Side-chain substitutions in a minibinder against an MmcB-related protein

The target is a protein from Pseudomonadota related to the DNA repair protein MmcB, and the sequence used here may be a single domain of it.

Target sequence: MDVIIELAPSRPETTLAVTRGAARLLVDLGYAPLAEVTLPNGRRADLMALGPKGDVLIVEVKSGLEDFRVDRKWGDYAPFCDAFYFAVAPSFPDGILPEDPGLLVADGFGGAVVREAPLTPLAPARRKALTLAFGRLAAWRAAGVNAERLSL

Starting binder, a 73-residue miniprotein: GLSFKKVFDKYKKKMSPSTQKRFKKLLKKAEKKMKEKGITDEEKILEYMAKEDPGYSAMYFILKALFKQAEKQ

Predicted complex (target, then binder):
Amino acid sequence: MDVIIELAPSRPETTLAVTRGAARLLVDLGYAPLAEVTLPNGRRADLMALGPKGDVLIVEVKSGLEDFRVDRKWGDYAPFCDAFYFAVAPSFPDGILPEDPGLLVADGFGGAVVREAPLTPLAPARRKALTLAFGRLAAWRAAGVNAERLSL
Amino acid sequence: GLSFKKVFDKYKKKMSPSTQKRFKKLLKKAEKKMKEKGITDEEKILEYMAKEDPGYSAMYFILKALFKQAEKQ
């Protein structure tokens, strides 16, 4: 008597796949992404990306309903980006996420922008500071320094 | 009128190149299956293909999300 067990990707595997696909999408759109960026307020962004015109994106990956309920503070990212996106797997249920933010849908191979984020432009001084901190963090990681925190 | 091909054409510049390539392959294969089976319902064929292949399933769900977004505009 055998029970057929239907295996689904775990939340870490789904999160990794969506993160990879969202990052590939961002690169194709001209953005330079960094993963797992600790912001000055202590929140950790799944992806932070710098565009060719200096625009800053933050992307939060959502892989399950528990992720949405736990991360009710997505507004805490707004001071650190011009636009905010959720990124979800293709099978993510409709109607769970707020409709104000942008939406990316991605798997491990790539993705698409489903809904454009509204722009809330950073003040010039904040943009300059974030751009410098982003570049320094990227350079530290490229030099092999285990760094996650933006230094404003 | 809105079709999955029209949705793809509308949104393709908001996709990664790998996703565009995968959609082109999916839609082309769906067209072939429609001719072979004598079926004119594109969504029915895409849905059928999605049930048999996880890779097609992901692409089908992305297309449906884009279709829903296109309907709001």
């Amino acid at each position: 008597m055998d029970v057929i067990i239907e295996l689904a990707p775990s939340r870490p595997e789904t999160t990794l796949a969506v993160t990879r696909g969202a990052a590939r999408l961002l690169v194709d759109l001209g953005y330079a992404p960094l993963a797992e960026v600790t912001l000055p307020n202590g929140r950790r962004a799944d992806l932070m990306a710098l565009g060719p015109k200096g625009d800053v994106l933050i992307v939060e990956v959502k892989s399950g309903l528990e992720d949405f309920r736990v991360d009710r503070k997505w507004g805490d990212y707004a001071p650190f980006c011009d636009a905010f996106y959720f990124a979800v797997a293709p099978s993510f249920p409709d109607g769970i996420l707020p409709e104000d933010p942008g939406l990316l849908v991605a798997d491990g191979f790539g993705g698409a922008v489903v809904r454009e984020a509204p722009l809330t432009p950073l003040a010039p001084a904040r943009r300059k500071a974030l751009t410098l901190a982003f570049g320094r963090l990227a350079a530290w990681r490229a030099a092999g320094v285990n760094a996650e925190r933006l230094s404003l | 009128g809105l079709s999955f091909k029209k949705v793809f054409d509308k949104y393709k510049k908001k996709m990664s190149p790998s996703t565009q390539k995968r959609f082109k392959k999916l839609l082309k294969k769906a067209e072939k299956k429609m001719k072979e089976k004598g079926i004119t319902d594109e969504e029915k064929i895409l849905e059928y293909m999605a049930k048999e292949d996880p890779g097609y399933s992901a692409m089908y769900f992305i297309l449906k999300a884009l279709f829903k977004q296109a309907e709001k505009q």

The site centers on the target's strands and connecting loop from Val105 to Arg115, flanked by a helix carrying Leu25 and Asp28 and by loops carrying Pro90 and Asp94. The binder meets it with a loop, the start of helix 2 and one face of helix 4. All structures here are computer models, and all binding outcomes are predicted from them rather than measured. Each mutant carries one substitution in the binder and is compared with the parent sequence, meaning the best design up to that point.

What happens with arginine in place of Lys68, a helix 4 residue that forms a salt bridge with the target's Asp94? Predicted binding is essentially unchanged, and the parent sequence stays. Arg68 keeps the salt bridge and also packs against Asp94. Either positive side chain seems able to serve this acidic partner.

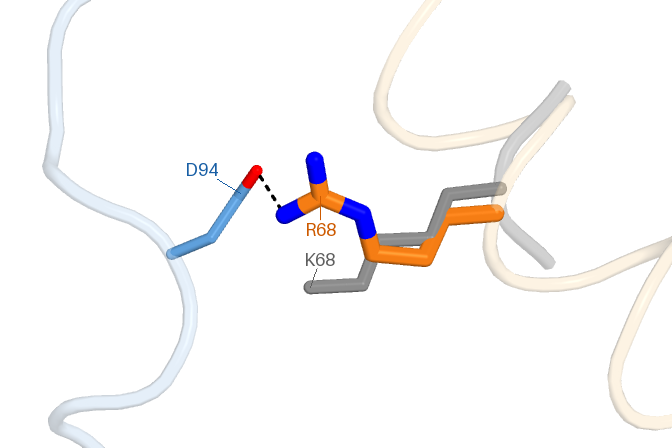
Arginine in place of Lys68 beside the target's Asp94, with the old side chain in gray, the new one in orange and target residues in blue. In every panel, a dashed line is a polar contact in that particular model; only those that persist from model to model count as bonds in the text.

How does the binder fare with tyrosine in place of Met59, which only grazes the target's Asp107 from helix 4? The mutant ranks lower and is set aside. Tyr59 does form a hydrogen bond to Asp107, so the contacts alone do not explain the drop. An added hydrogen bond is no guarantee of a better prediction.

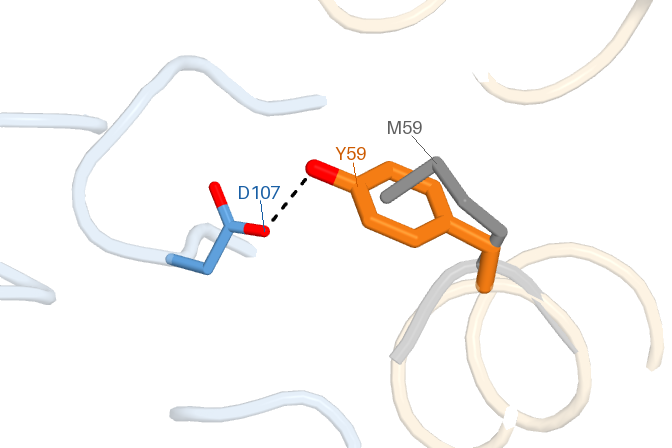
Tyrosine in place of Met59, with the target's Asp107.

What about phenylalanine in place of Leu66, which rests against the target's Val114 from helix 4? Computed binding goes down, so leucine stays. The mutant yields no reliable model of the complex, leaving its contacts unknown. A broad, rigid ring may fit this spot less well than leucine's branched side chain.

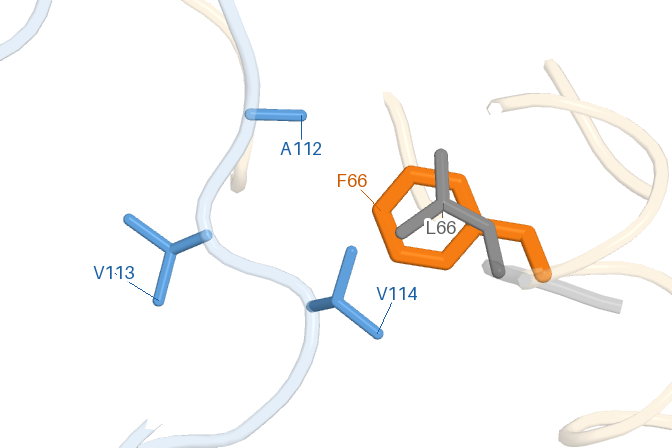
Phenylalanine in place of Leu66, near the target's Ala112, Val113 and Val114.

What follows from methionine in place of Ile62, a helix 4 residue lying against the target's Pro90 and Val105? Predicted binding is greatly improved, and this mutant becomes the parent sequence. Met62 keeps both contacts and extends to the target's Ala106 and Asp107, while the binder's Leu66 now also touches the target's Ala112. Methionine is longer than isoleucine and unbranched, which probably lets it lie along the strand and helps the helix settle against the target.

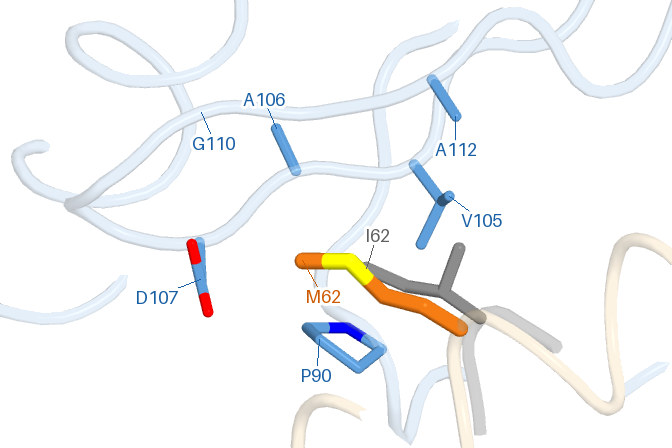
Methionine in place of Ile62, with target residues including Pro90, Val105, Ala106 and Asp107.

Further along helix 4, Gln69 packs against the target's Val114 and Arg115, so what does phenylalanine do in its place? Computed binding falls sharply, and the substitution is dropped. No dependable bound arrangement emerges. One possibility is that a stiff aromatic ring cannot lie where the slimmer, polar glutamine does.

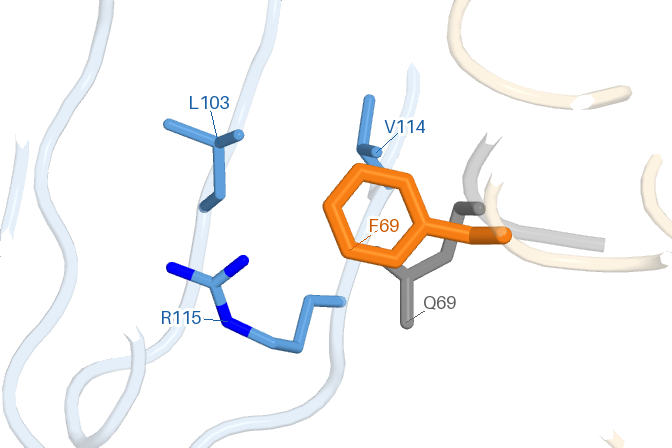
Phenylalanine in place of Gln69, near the target's Leu103, Val114 and Arg115.

What is the effect of tyrosine in place of Lys14? This loop lysine packs on the target's Val113, shares a backbone hydrogen bond with it and forms a salt bridge with the target's Glu116. The substitution is expected to reduce affinity and is not kept. Tyr14 preserves the interactions with Val113 and packs against Glu116, but it has no charge for a salt bridge. That loss is a likely cause, although contacts also shift nearby, where the binder's Ser16 loses a hydrogen bond to the target's Asp28.

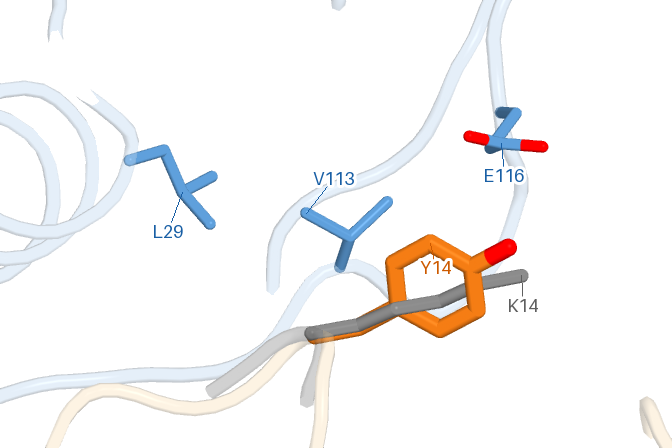
Tyrosine in place of Lys14, with the target's Leu29, Val113 and Glu116.

How does alanine do in place of Leu66, which in the current parent sequence touches the target's Ala112 and Val114? The mutant ranks far lower, and leucine is retained. The complex cannot be modeled with confidence. Alanine's lone methyl group is presumably too short to cover the nonpolar surface that leucine reaches.

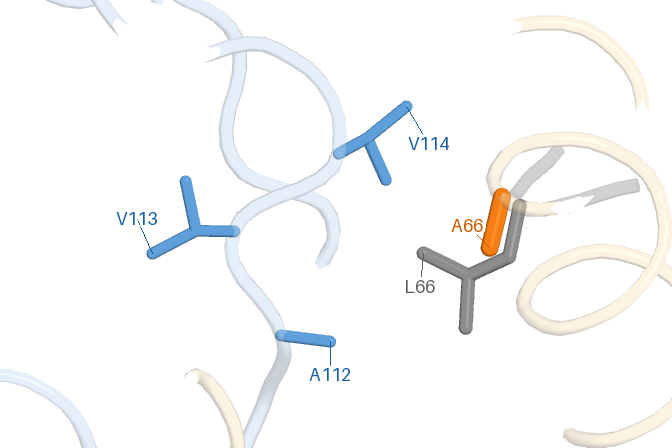
Alanine in place of Leu66, near the target's Ala112, Val113 and Val114.

What comes of lysine in place of Pro17, which sits at the start of helix 2 against the target's Asp28? Computed binding goes up, and the new parent sequence carries Lys17 together with Met62. Lys17 still packs on Asp28 and adds a backbone hydrogen bond to it. Around it, the binder's Ser16 gives up its own hydrogen bond to Asp28 but packs on the target's Leu25, and the binder's Thr19 packs on the target's Gly111. Proline has no backbone NH to donate, so gaining one may be the advantage. Despite the opposite charges, no salt bridge appears between Lys17 and Asp28.

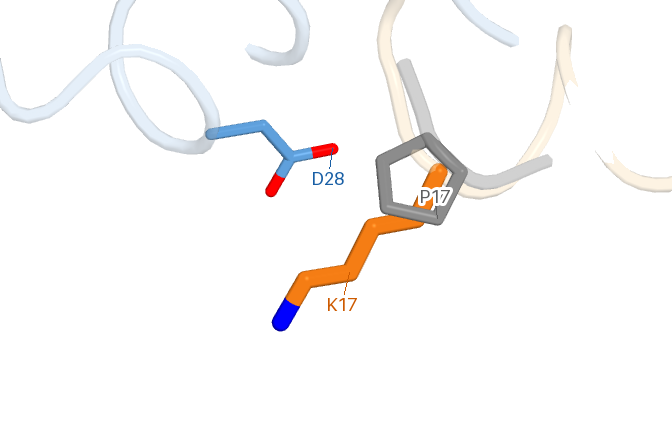
Lysine in place of Pro17, beside the target's Asp28.

What happens with leucine in place of Ser16? This loop serine nestles against the target's Arg24, Leu25 and Asp28, and hydrogen bonds to the backbone of the target's Gly111 through both its own backbone and its hydroxyl. Predicted binding is strongly reduced, so serine stays. Leu16 adds a contact with the target's Gly110 but cannot make the side-chain hydrogen bond. The binder's Lys17 also loses its hold on Asp28, suggesting that the extra bulk displaces the neighboring chain.

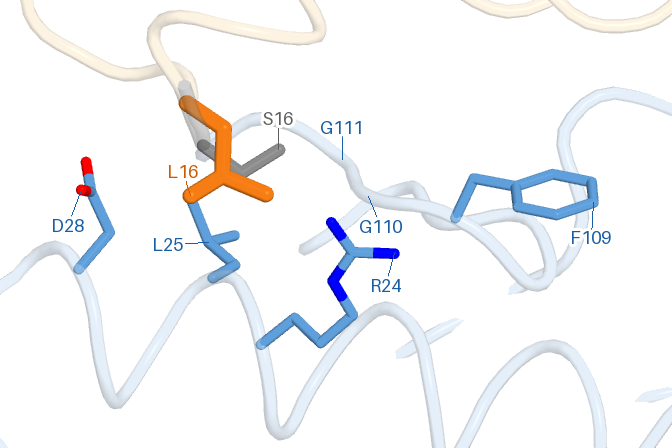
Leucine in place of Ser16, among target residues including Arg24, Leu25, Asp28 and Gly111.

What about lysine in place of Met62, which spans the target's Pro90, Val105, Ala106 and Asp107? This mutant ranks much lower and is discarded. It gives no trustworthy bound structure. Lysine is long and flexible like methionine, but it probably pays heavily for bringing a charge onto the nonpolar surface of Pro90 and Val105, even with Asp107 nearby.

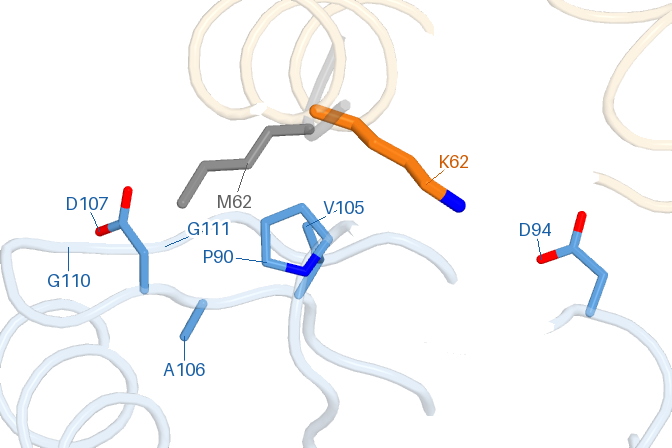
Lysine in place of Met62, with target residues including Pro90, Val105 and Asp107.

With Lys17 now present, what does alanine do in place of Leu66, which still contacts the target's Ala112 and Val114? Computed binding again drops steeply, and the parent sequence stands. This time the model shows Ala66 making no lasting contact with the target. The binder's Ala65 picks up Val114, while its Lys14 and Thr19 lose packing against the target's Val113 and Gly111. Together with the phenylalanine result, this suggests that position 66 needs a nonpolar side chain of about leucine's size.

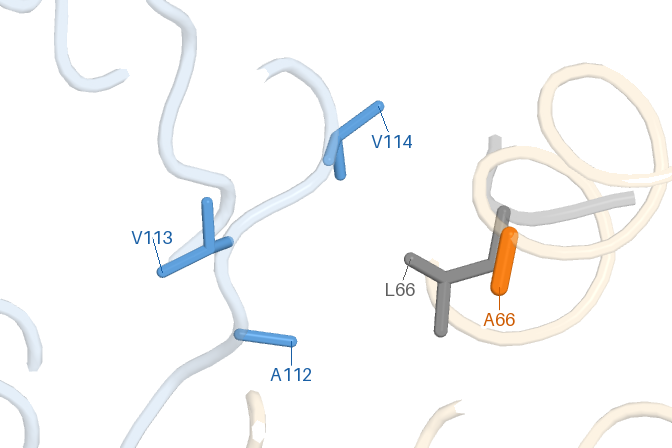
Alanine in place of Leu66, shown with the target's Ala112, Val113 and Val114.

How does the binder respond to tyrosine in place of Phe61, whose ring lies against the target's Pro90 from helix 4? The mutant ranks about level with the parent sequence, which is kept. Tyr61 packs on Pro90 as phenylalanine does. The ring appears to provide the contact, with the added hydroxyl making little difference.

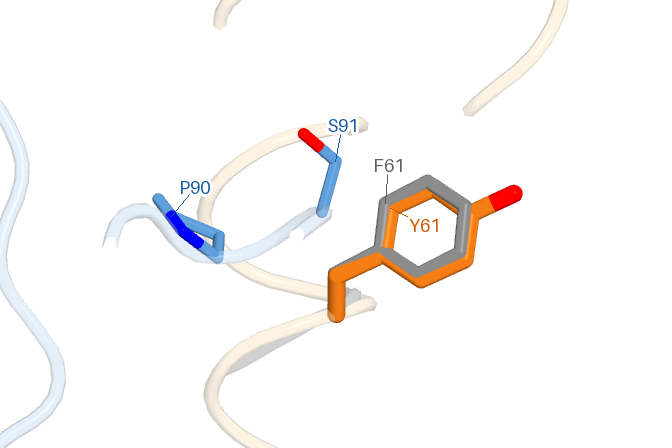
Tyrosine in place of Phe61, with the target's Pro90 and Ser91.

What is the result of phenylalanine in place of Met62, the residue covering the target's Pro90 and Val105 through Asp107? Predicted binding is reduced, and methionine remains. Phe62 touches all the same residues and reaches the target's Gly111 too. Some other contacts form, but the binder's Phe61 comes off Pro90 and its Leu66 comes off the target's Ala112. The ring may gain its reach by nudging helix 4 out of position, whereas methionine can bend to fit.

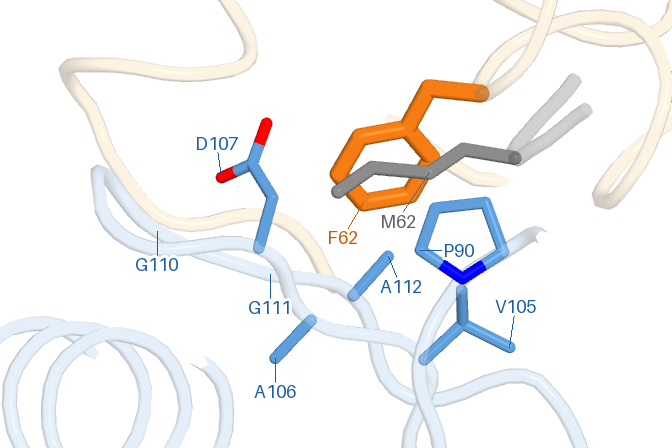
Phenylalanine in place of Met62, with target residues including Pro90, Val105, Asp107 and Gly111.

What about phenylalanine in place of Met15, a loop residue packed against the target's Ala112? The substitution is expected to reduce affinity greatly and is left behind. The modeling finds no convincing placement for this mutant. Met15 lies between binder residues that hydrogen bond to the target's backbone, so a bulky ring might disturb that close approach.

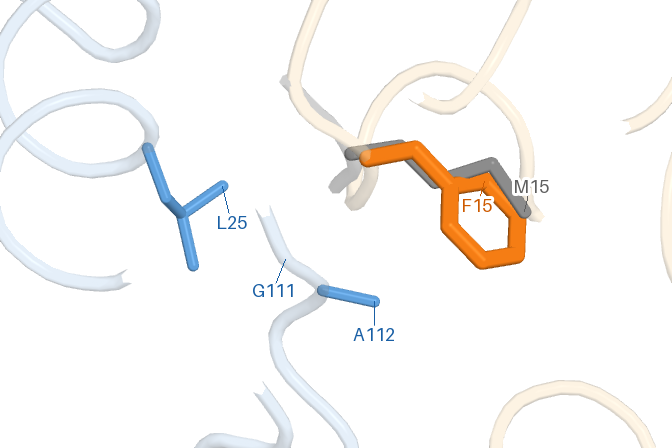
Phenylalanine in place of Met15, near the target's Leu25, Gly111 and Ala112.

How does methionine fare in place of Ser16, which hydrogen bonds to the target's Gly111 and packs on its Arg24, Leu25 and Asp28? Computed binding goes down by a wide margin, and serine is kept. Like leucine, Met16 reaches the target's Gly110 and retains the backbone hydrogen bond while losing the one from the side chain. The binder's Lys17 again leaves Asp28, and its Ser18 loses a hydrogen bond to the backbone of the target's Phe109. Even a flexible side chain seems a poor replacement for a small hydroxyl-bearing one here.

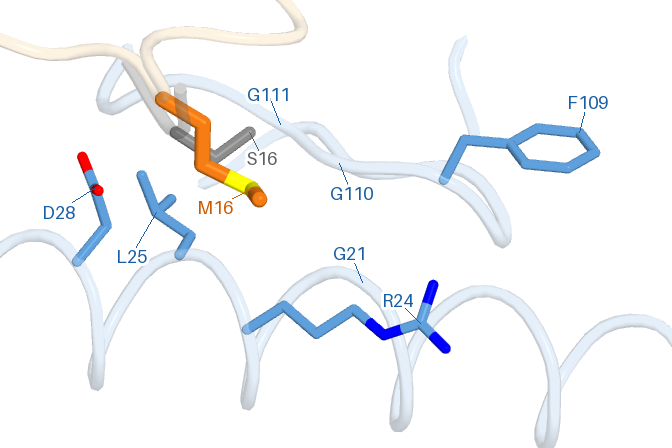
Methionine in place of Ser16, among target residues including Arg24, Leu25, Asp28 and Gly111.

What happens with glutamate in place of Lys35, a helix 2 residue with no persistent target contact? Predicted binding stays about the same, as does the choice of parent sequence. Glu35 makes no stable contact either. The charge reversal is probably too far from the interface to matter.

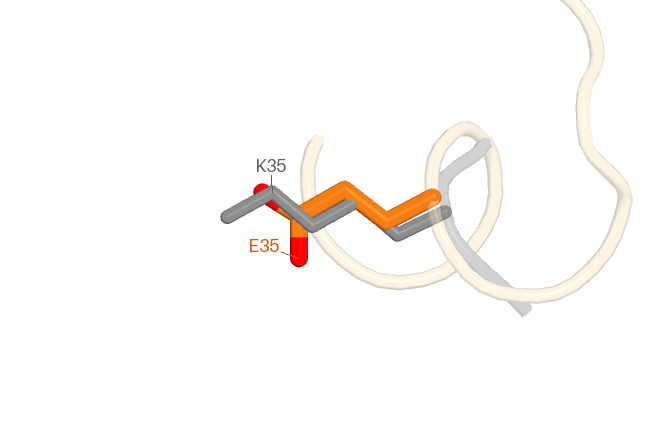
Glutamate in place of Lys35, with no target residue close enough to be drawn.

What does tyrosine do in place of Gln69, which lies against the target's Val114 and Arg115? The mutant ranks far lower and is not adopted. Tyr69 keeps Val114 but trades Arg115 for the target's Leu103 and Val105. Other contacts form elsewhere, yet the binder's Lys14 loses its salt bridge with the target's Glu116, and its Phe61 leaves the target's Pro90. Since phenylalanine also does badly here, an aromatic ring may force the binder to shift at the expense of existing interactions.

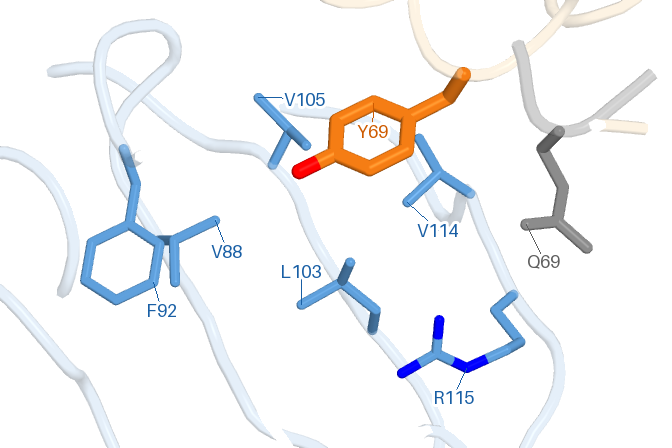
Tyrosine in place of Gln69, with target residues including Leu103, Val105, Val114 and Arg115.

The best design overall carries methionine in place of Ile62 and lysine in place of Pro17. It ranks far higher than the starting binder, and its interface is predicted with confidence.

Final binder sequence: GLSFKKVFDKYKKKMSKSTQKRFKKLLKKAEKKMKEKGITDEEKILEYMAKEDPGYSAMYFMLKALFKQAEKQ

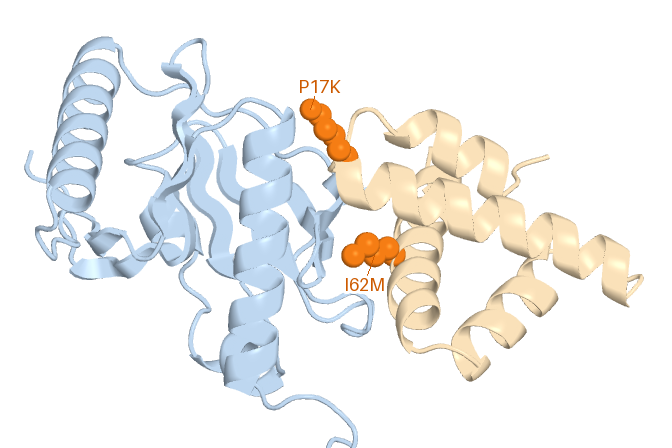
The whole final complex, with the target in pale blue, the binder in pale orange and the substituted side chains, Lys17 and Met62, as orange spheres.

Against this target, the predictions favor well-fitted nonpolar side chains on helix 4. Position 62 does best with flexible, uncharged methionine lying across the target's Pro90 and Val105 through Asp107. Position 66 favors leucine against the target's Ala112 and Val114, position 61 accepts phenylalanine or tyrosine against Pro90, and position 69 prefers glutamine to either ring.

In the binder's loop and early helix 2, the models favor close hydrogen bonding to the target's backbone from Phe109 to Val113. That means keeping the small, polar Ser16, with Met15 beside it, and using lysine at position 17, whose backbone can bond to the target's Asp28. Positive charges complete the modeled interface: the binder's Lys14 pairs with the target's Glu116, and lysine or arginine at 68 with its Asp94. The binder's Arg22 and Lys72 pair with the target's Asp107 and Glu99, though neither is tested by substitution.

The predictions argue against large nonpolar side chains at binder position 16, a positive charge at 62, a tiny side chain at 66, and the aromatic rings tried at 14, 15, 59, 62, 66 and 69. They tend to favor a new contact when the side chain making it also leaves the main surrounding interactions in place.